# Fitting a minibinder to a DUF4911 domain-containing protein

The surface covered by the binder combined an exposed β-strand with the face of a neighboring helix, presenting backbone groups, nonpolar side chains and scattered charges. It belonged to a DUF4911 domain-containing protein from Bacteroidota, and the binder was an 88-residue miniprotein.

Target sequence: MKDKPHFYWKAYCNKERHVAIHQIESIVNQYGFITDFHMFSDMELNLKIEIAENKITRLYEALNEYMETGKYTDNGTQSTTERLIMLNITFTGSTGNLKIEIPDVPG

Starting binder sequence: MKEEILKSITRSYNKVEGDDLILMEARIEVYRDENGNILLRFYEKGRFVRKLSPEDAKKDGEIFEKIGDKILEHMKREGKKLLEEAKQ

Folding the sequences together gives this model.
Amino acid sequence: MKDKPHFYWKAYCNKERHVAIHQIESIVNQYGFITDFHMFSDMELNLKIEIAENKITRLYEALNEYMETGKYTDNGTQSTTERLIMLNITFTGSTGNLKIEIPDVPG
Amino acid sequence: MKEEILKSITRSYNKVEGDDLILMEARIEVYRDENGNILLRFYEKGRFVRKLSPEDAKKDGEIFEKIGDKILEHMKREGKKLLEEAKQ
Repeated sequence: MKDKPHFYWKAYCNKERHVAIHQIESIVNQYGFITDFHMFSDMELNLKIEIAENKITRLYEALNEYMETGKYTDNGTQSTTERLIMLNITFTGSTGNLKIEIPDVPG
Repeated sequence: MKEEILKSITRSYNKVEGDDLILMEARIEVYRDENGNILLRFYEKGRFVRKLSPEDAKKDGEIFEKIGDKILEHMKREGKKLLEEAKQ
């Protein structure tokens, strides 16, 4: 059996990020396991989630109930093969003020 | 005479030290040494990402520590499992 592709999910969370991170961690741990966790700015959180294939739809439904999570199509699998989900979350409730400054180049 | 890496696990997570946001990178290697022994080693390092406000450092520090501890515990269990598999 060859390696299966990873899942890439995008979510937008309009809740205060410190509370949201606690809730997201709690939700994910009901179905799978966080193997990597990155936050470089106040606006984005990146997770890598290890999860049995037959639990992915339940995780999606729980996440989507909490925050807007991009579309996921359930394939109806009963497999327990472990898969990876790359979850990117943008926190929309704490900013509209983040600007990306592009430095001026002389000449 | 040379080592051979048989398996490896690499994970990353955030950590707060004082008011500093740190990216931790942790690695476990199952390797064969020069004598043919199959062994496990672990190492990690951190790099600075950015300064946090005192409020964020407190709030982020709590949850990041919880998550990081769970990642490390899981990583070490998986490494031990890989070690035993490599021996037999």

In the starting complex, the binder's first strand paired with the target strand around F37. The binder's helix ran past target R17, H18, I21, H22 and E25 and continued toward target F33.

Structures and effects alike came from comparing computed predictions, not from measurement. Each candidate carried one or two replacements in the binder and was judged against the reference, the best design up to that point.

## 1. R11E/K70R

R11E/K70R left predicted affinity essentially unchanged. Binder E11 still touched target T35 and formed a salt bridge with target K48, but lay near the like-charged target D36, so gain and cost may have canceled. Binder R70 preserved the lysine's bridge to target E25. The starting design remained the reference.

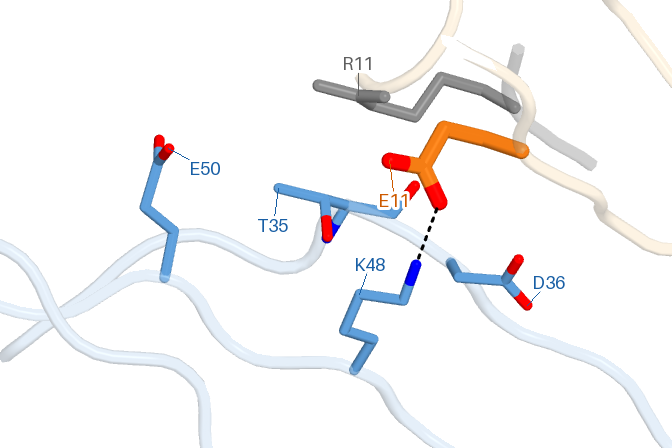
R11E near target T35, D36, K48 and E50, with the old side chain gray, the new one orange and target residues blue. Each close-up shows one of several predicted models, with close polar atoms joined by dashes; only those that persist from model to model count as bonds in the text.

## 2. E78K

With E78K, predicted affinity increased. The original helix glutamate had no steady partner, whereas the lysine formed salt bridges with target E50 and E82. Matching a positive charge to this acidic patch probably outweighed the lost hydrogen bond between binder S12 and target H38. This candidate became the reference.

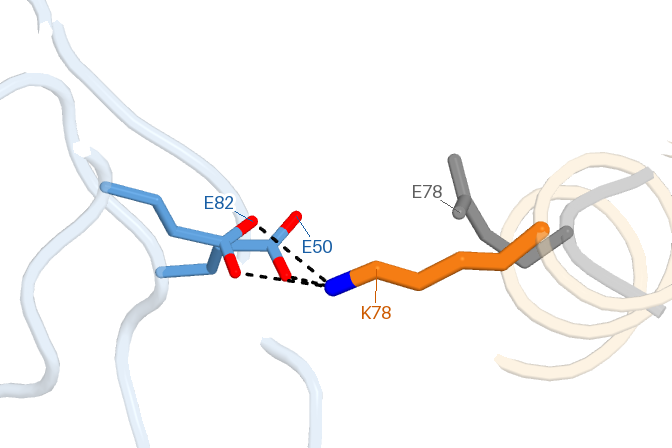
E78K with target E50 and E82.

## 3. D56Q/H74Y

D56Q/H74Y performed on a par with the reference in silico. Binder Q56 gave up a salt bridge to target R17 and a hydrogen bond to H18, but turned an unfavorable approach to target D42 into a hydrogen bond. Binder Y74 kept the histidine's contacts with target F33 and E50 and also reached T35 and E82. The effects may have offset each other, and neither replacement was retained.

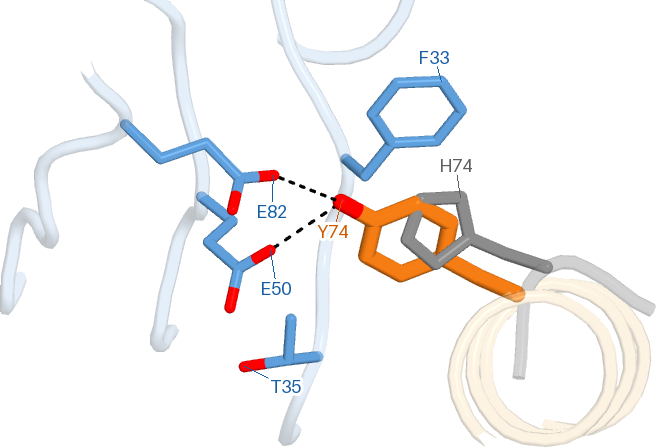
H74Y with target F33, T35, E50 and E82.

## 4. I71F

I71F was predicted to impair binding severely. The helix isoleucine had rested against target I34, T35 and D36, while phenylalanine touched only T35. A rigid ring apparently fitted this stretch of strand poorly, and new contacts from binder R11 did not compensate. The reference stood.

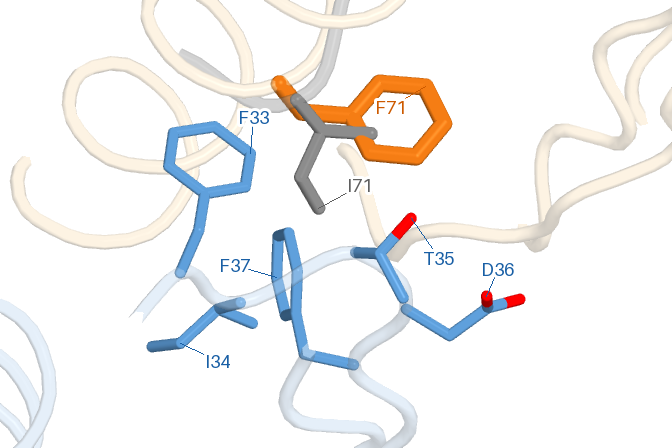
I71F beside target residues F33 through F37.

## 5. E65K

E65K made no appreciable difference to predicted binding. Neither side chain at this helix position steadily contacted the target, which probably explains why the charge reversal mattered so little. It was not adopted.

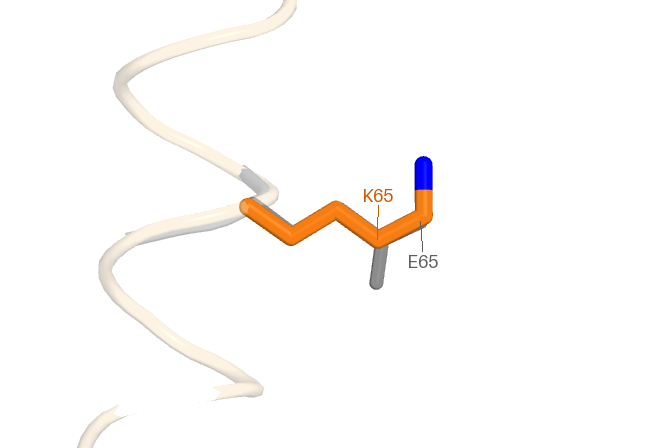
E65K, with no target residue close enough to be drawn.

## 6. E55K/D60E

The E55K/D60E candidate underperformed in silico and was set aside. Binder position 55 had no steady partner before or after. Binder E60 kept the aspartate's links to target R17 and H18, but binder D56 lost its hydrogen bond to H18, and binder R50 its bridge to target D42. The longer acid may have displaced its neighbors, although this pair could not establish that.

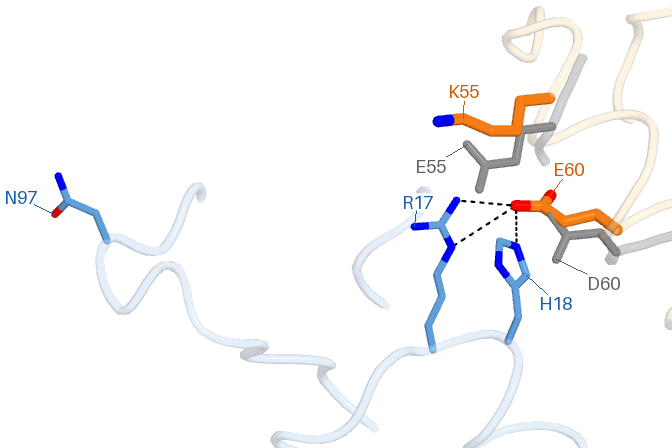
D60E and E55K with target R17, H18 and N97.

## 7. Y13F/V49E

Y13F/V49E was predicted to improve binding. In the binder's third strand, V49 had lacked a steady partner, whereas E49 lay against target H38 and hydrogen-bonded to it. Binder residue 13 only grazed target F37 in either form. Binder R11 also gained a bridge to target E50, and binder R50 bonded to the backbone of target M39 and F40. Neither replacement could be credited alone, and both joined E78K in the new reference.

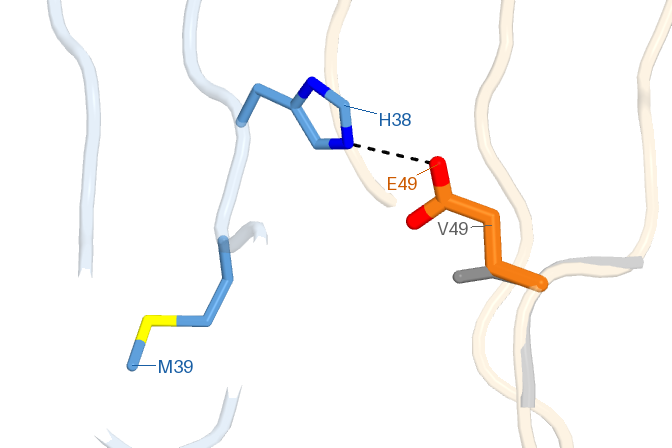
V49E with target H38 and M39.

## 8. I63N

Predicted affinity decreased sharply with I63N. The binder's isoleucine had nestled against I21, H22 and E25 on the target helix, but with asparagine no reliable complex emerged. A polar amide was probably a poor substitute for this nonpolar contact, and I63 stayed.

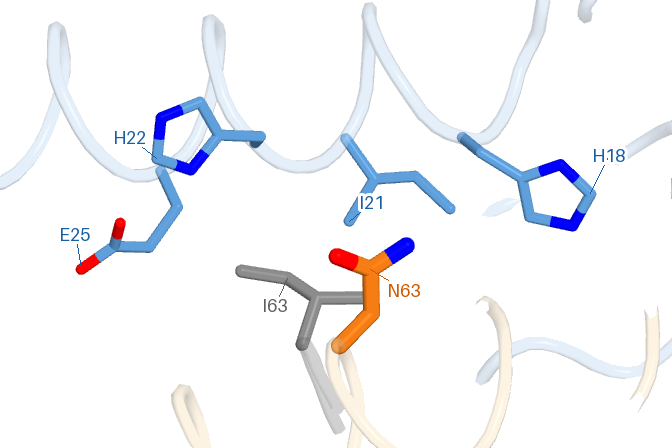
I63N with target H18, I21, H22 and E25.

## 9. R11E/F13L

R11E/F13L was predicted to bind far worse and was discarded. Binder R11 had touched target T35 and D36 and bridged to E50, while binder F13 had skimmed target F37. The candidate could not be placed with confidence. R11E had been tolerated in candidate 1, so either F13L or the changed background may have mattered.

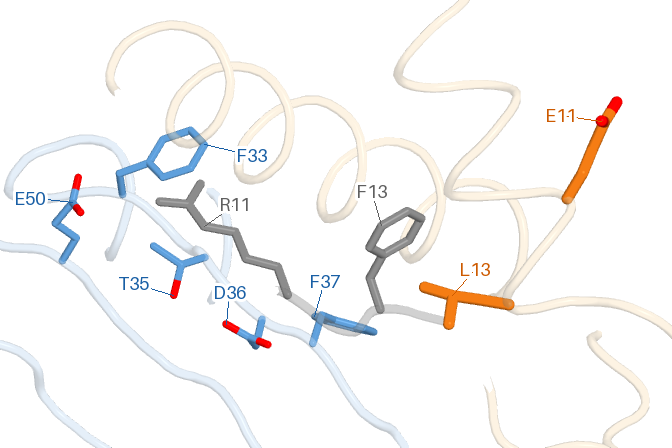
R11E/F13L laid onto the earlier design's pose, with target F33, T35, D36, F37 and E50.

## 10. R50K

Predicted binding held steady with R50K. Lysine kept the salt bridge to target D42 but lost the arginine's contact with target S41 and its hydrogen bonds to the M39 and F40 backbone. Those interactions therefore seemed dispensable. The reference was unchanged.

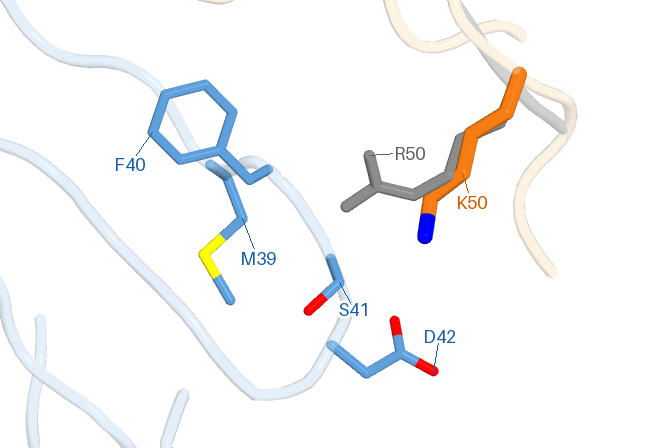
R50K with target M39, F40, S41 and D42.

## 11. D60E/F64M

D60E/F64M underperformed by a wide margin in silico. In the reference, binder D60 engaged target R17 and H18, and binder F64 lay against target F37 and M39. The candidate gave no dependable binding arrangement, so the longer acid and the lost ring could not be assessed separately. Both were dropped.

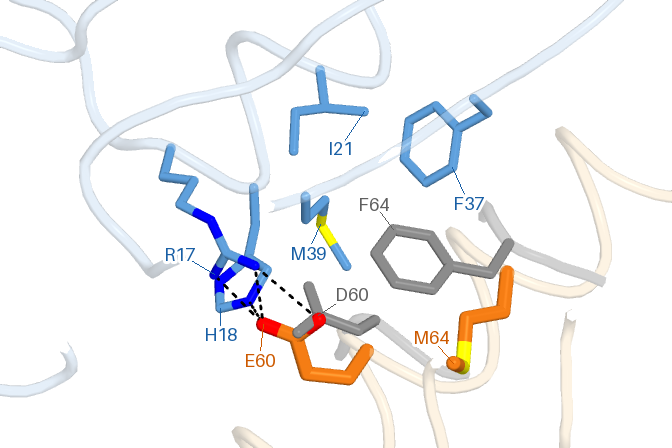
D60E/F64M with target R17, H18, I21, F37 and M39.

## 12. N14K/R50K

For N14K/R50K, predicted affinity decreased greatly. Binder K14 preserved backbone pairing with target F37 but lost the asparagine's hydrogen bond to the target M39 backbone. Binder K50 had no steady partner, and binder L23 and E49 lost touch with target H38. Since R50K alone had been neutral, suspicion fell on N14K or the combination. Neither was kept.

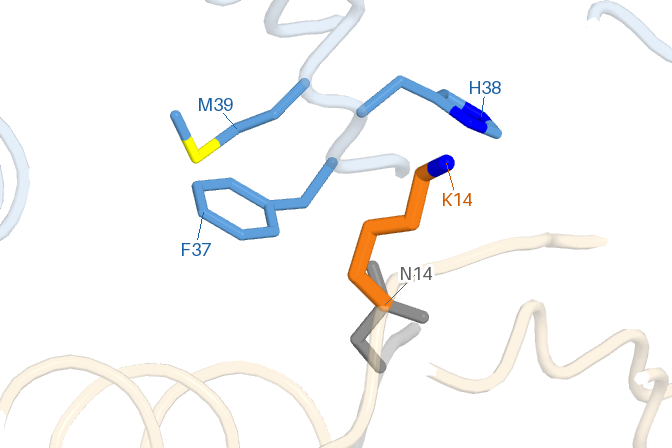
N14K with target F37, H38 and M39.

## 13. N14F/I71V

N14F/I71V was also predicted to bind much worse, leaving the reference in place. Binder F14 touched target F37, H38 and M39, but the hydrogen bonds to the F37 and M39 backbone were gone. The smaller binder V71 contacted target I34 and T35 instead of T35 and D36. Weakened strand pairing was a plausible cause, though valine may have contributed.

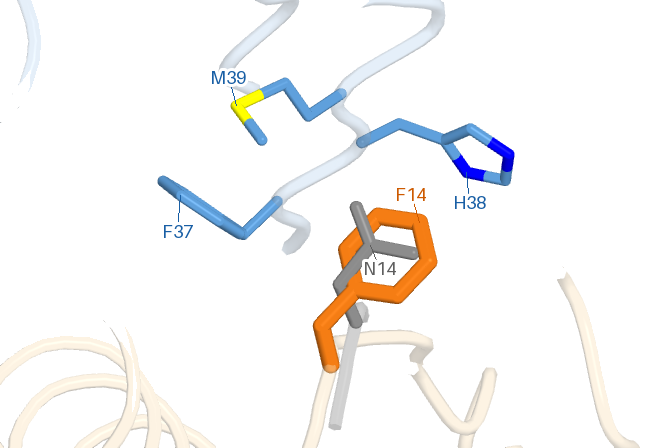
N14F with target F37, H38 and M39.

## 14. L21E/F64L

A large decrease in predicted affinity followed L21E/F64L, which was rejected. Binder L21, in the second strand, had only brushed target M39, while binder F64 covered target F37 and M39. No trustworthy complex was obtained. Adding charge near this nonpolar patch or shrinking its cover could each have been responsible.

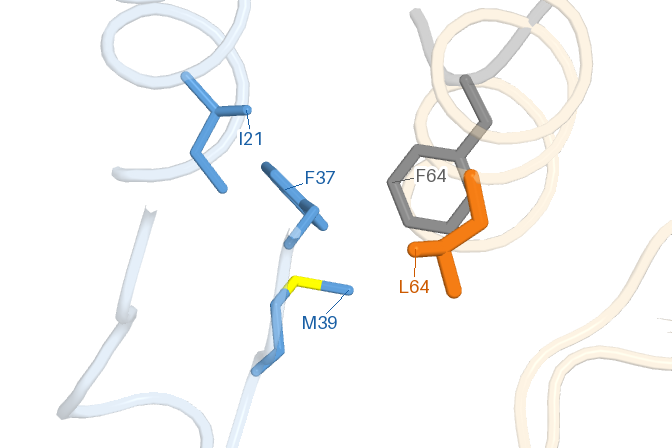
F64L with target I21, F37 and M39.

## 15. D60E

On its own, D60E was predicted to impair binding heavily. Binder D60 had formed a salt bridge with target R17 and a hydrogen bond with H18, whereas the glutamate version had no convincing placement. The charge was identical, so side-chain length seemed decisive, consistent with candidates 6 and 11. Aspartate was retained.

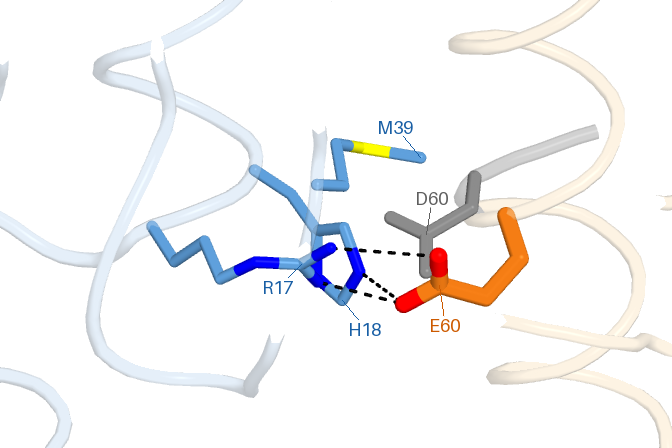
D60E with target R17, H18 and M39.

## 16. E49T/I67M

E49T/I67M roughly matched the reference in silico and was not carried forward. Binder M67 touched target E25 and F37, as isoleucine had. Binder T49 lost the glutamate's interactions with target H38, while binder F13 and N14 gained contact with target F37. The H38 hydrogen bond thus appeared nonessential, at least in this combination.

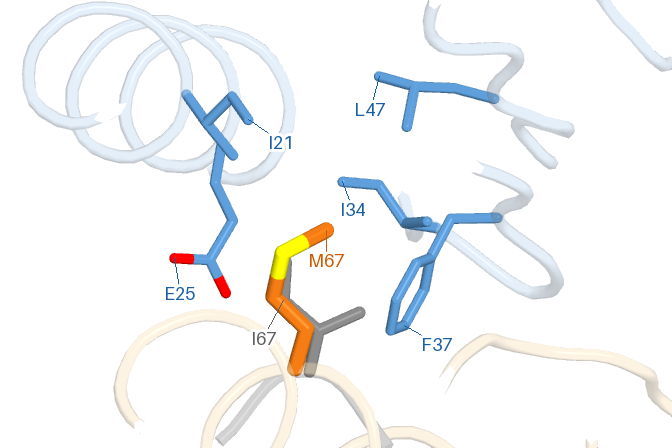
I67M with target I21, E25, I34, F37 and L47.

## 17. I71M

I71M was predicted to bind worse. Methionine added target I34 and F37 to the isoleucine's contacts with T35 and D36, while binder R11 lost its bridge to target E50. The contacts did not clearly explain the decline, but the site may have preferred isoleucine's particular size and branching. I71 was kept.

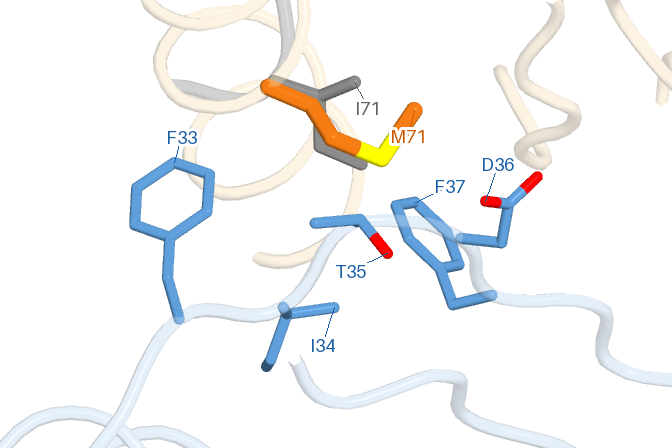
I71M beside target residues F33 through F37.

## 18. S12F/R50S

S12F/R50S neither raised nor lowered predicted affinity appreciably. Binder F12 kept its backbone hydrogen bonds with target D36 and F37, which require no particular side chain. Binder S50 lost all the arginine's contacts with target M39 through D42, and binder R11 lost its bridge to target E50, suggesting that these were secondary. The reference did not change.

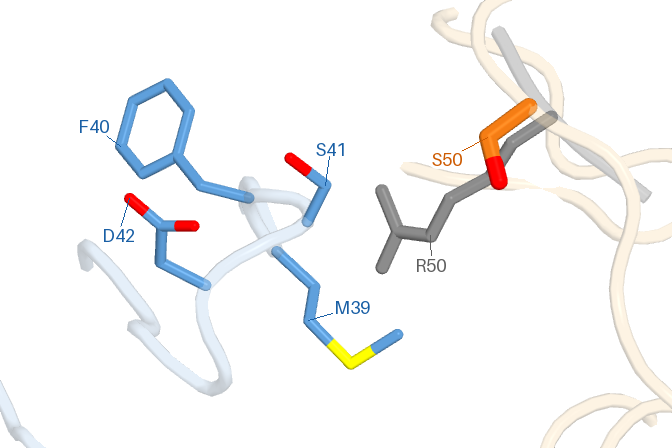
R50S with target M39, F40, S41 and D42.

## 19. I67W

With I67W, predicted affinity decreased steeply. The binder's isoleucine had sat against target E25 and F37, but the tryptophan version yielded no credible complex and was not adopted. Because methionine had been tolerated in candidate 16, the bulky indole probably exceeded the space available.

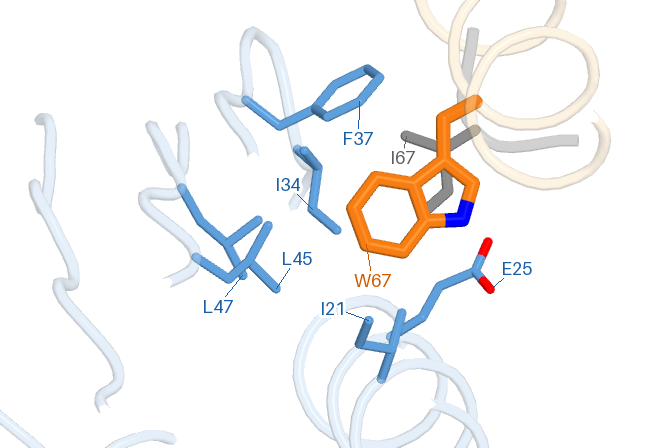
I67W with target I21, E25, I34, F37, L45 and L47.

## The resulting design and its lessons

Candidate 7, carrying Y13F, V49E and E78K, was the best overall. It far outperformed the starting design in silico, and its interface was predicted with confidence.

Final binder sequence: MKEEILKSITRSFNKVEGDDLILMEARIEVYRDENGNILLRFYEKGRFERKLSPEDAKKDGEIFEKIGDKILEHMKRKGKKLLEEAKQ

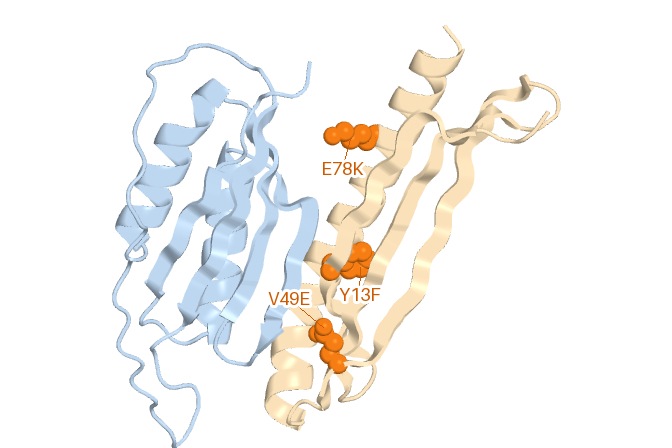
The whole final complex, with the target pale blue, the binder pale orange and side chains that differ from the start as orange spheres.

The predictions favored a closely fitted nonpolar face on the binder helix: I63 against target I21 and H22, a medium-sized nonpolar residue at binder position 67 against target E25 and F37, and I71 against target T35 and D36. They also supported keeping binder F64 over target F37 and M39, and binder N14 bonded to the target backbone, although these positions were changed only in pairs.

Around that core, the predictions favored a short acid at binder position 60 for target R17 and H18, and a positive residue at binder position 78 for target E50 and E82. Binder F13 and E49 helped as a pair, while binder positions 12, 50 and 65 appeared permissive.

The changes to avoid, by the same predictions, were a polar amide at binder position 63, large rings at 67 or 71, and a longer acid at 60. On this surface, fit appeared to matter more than simply adding contacts.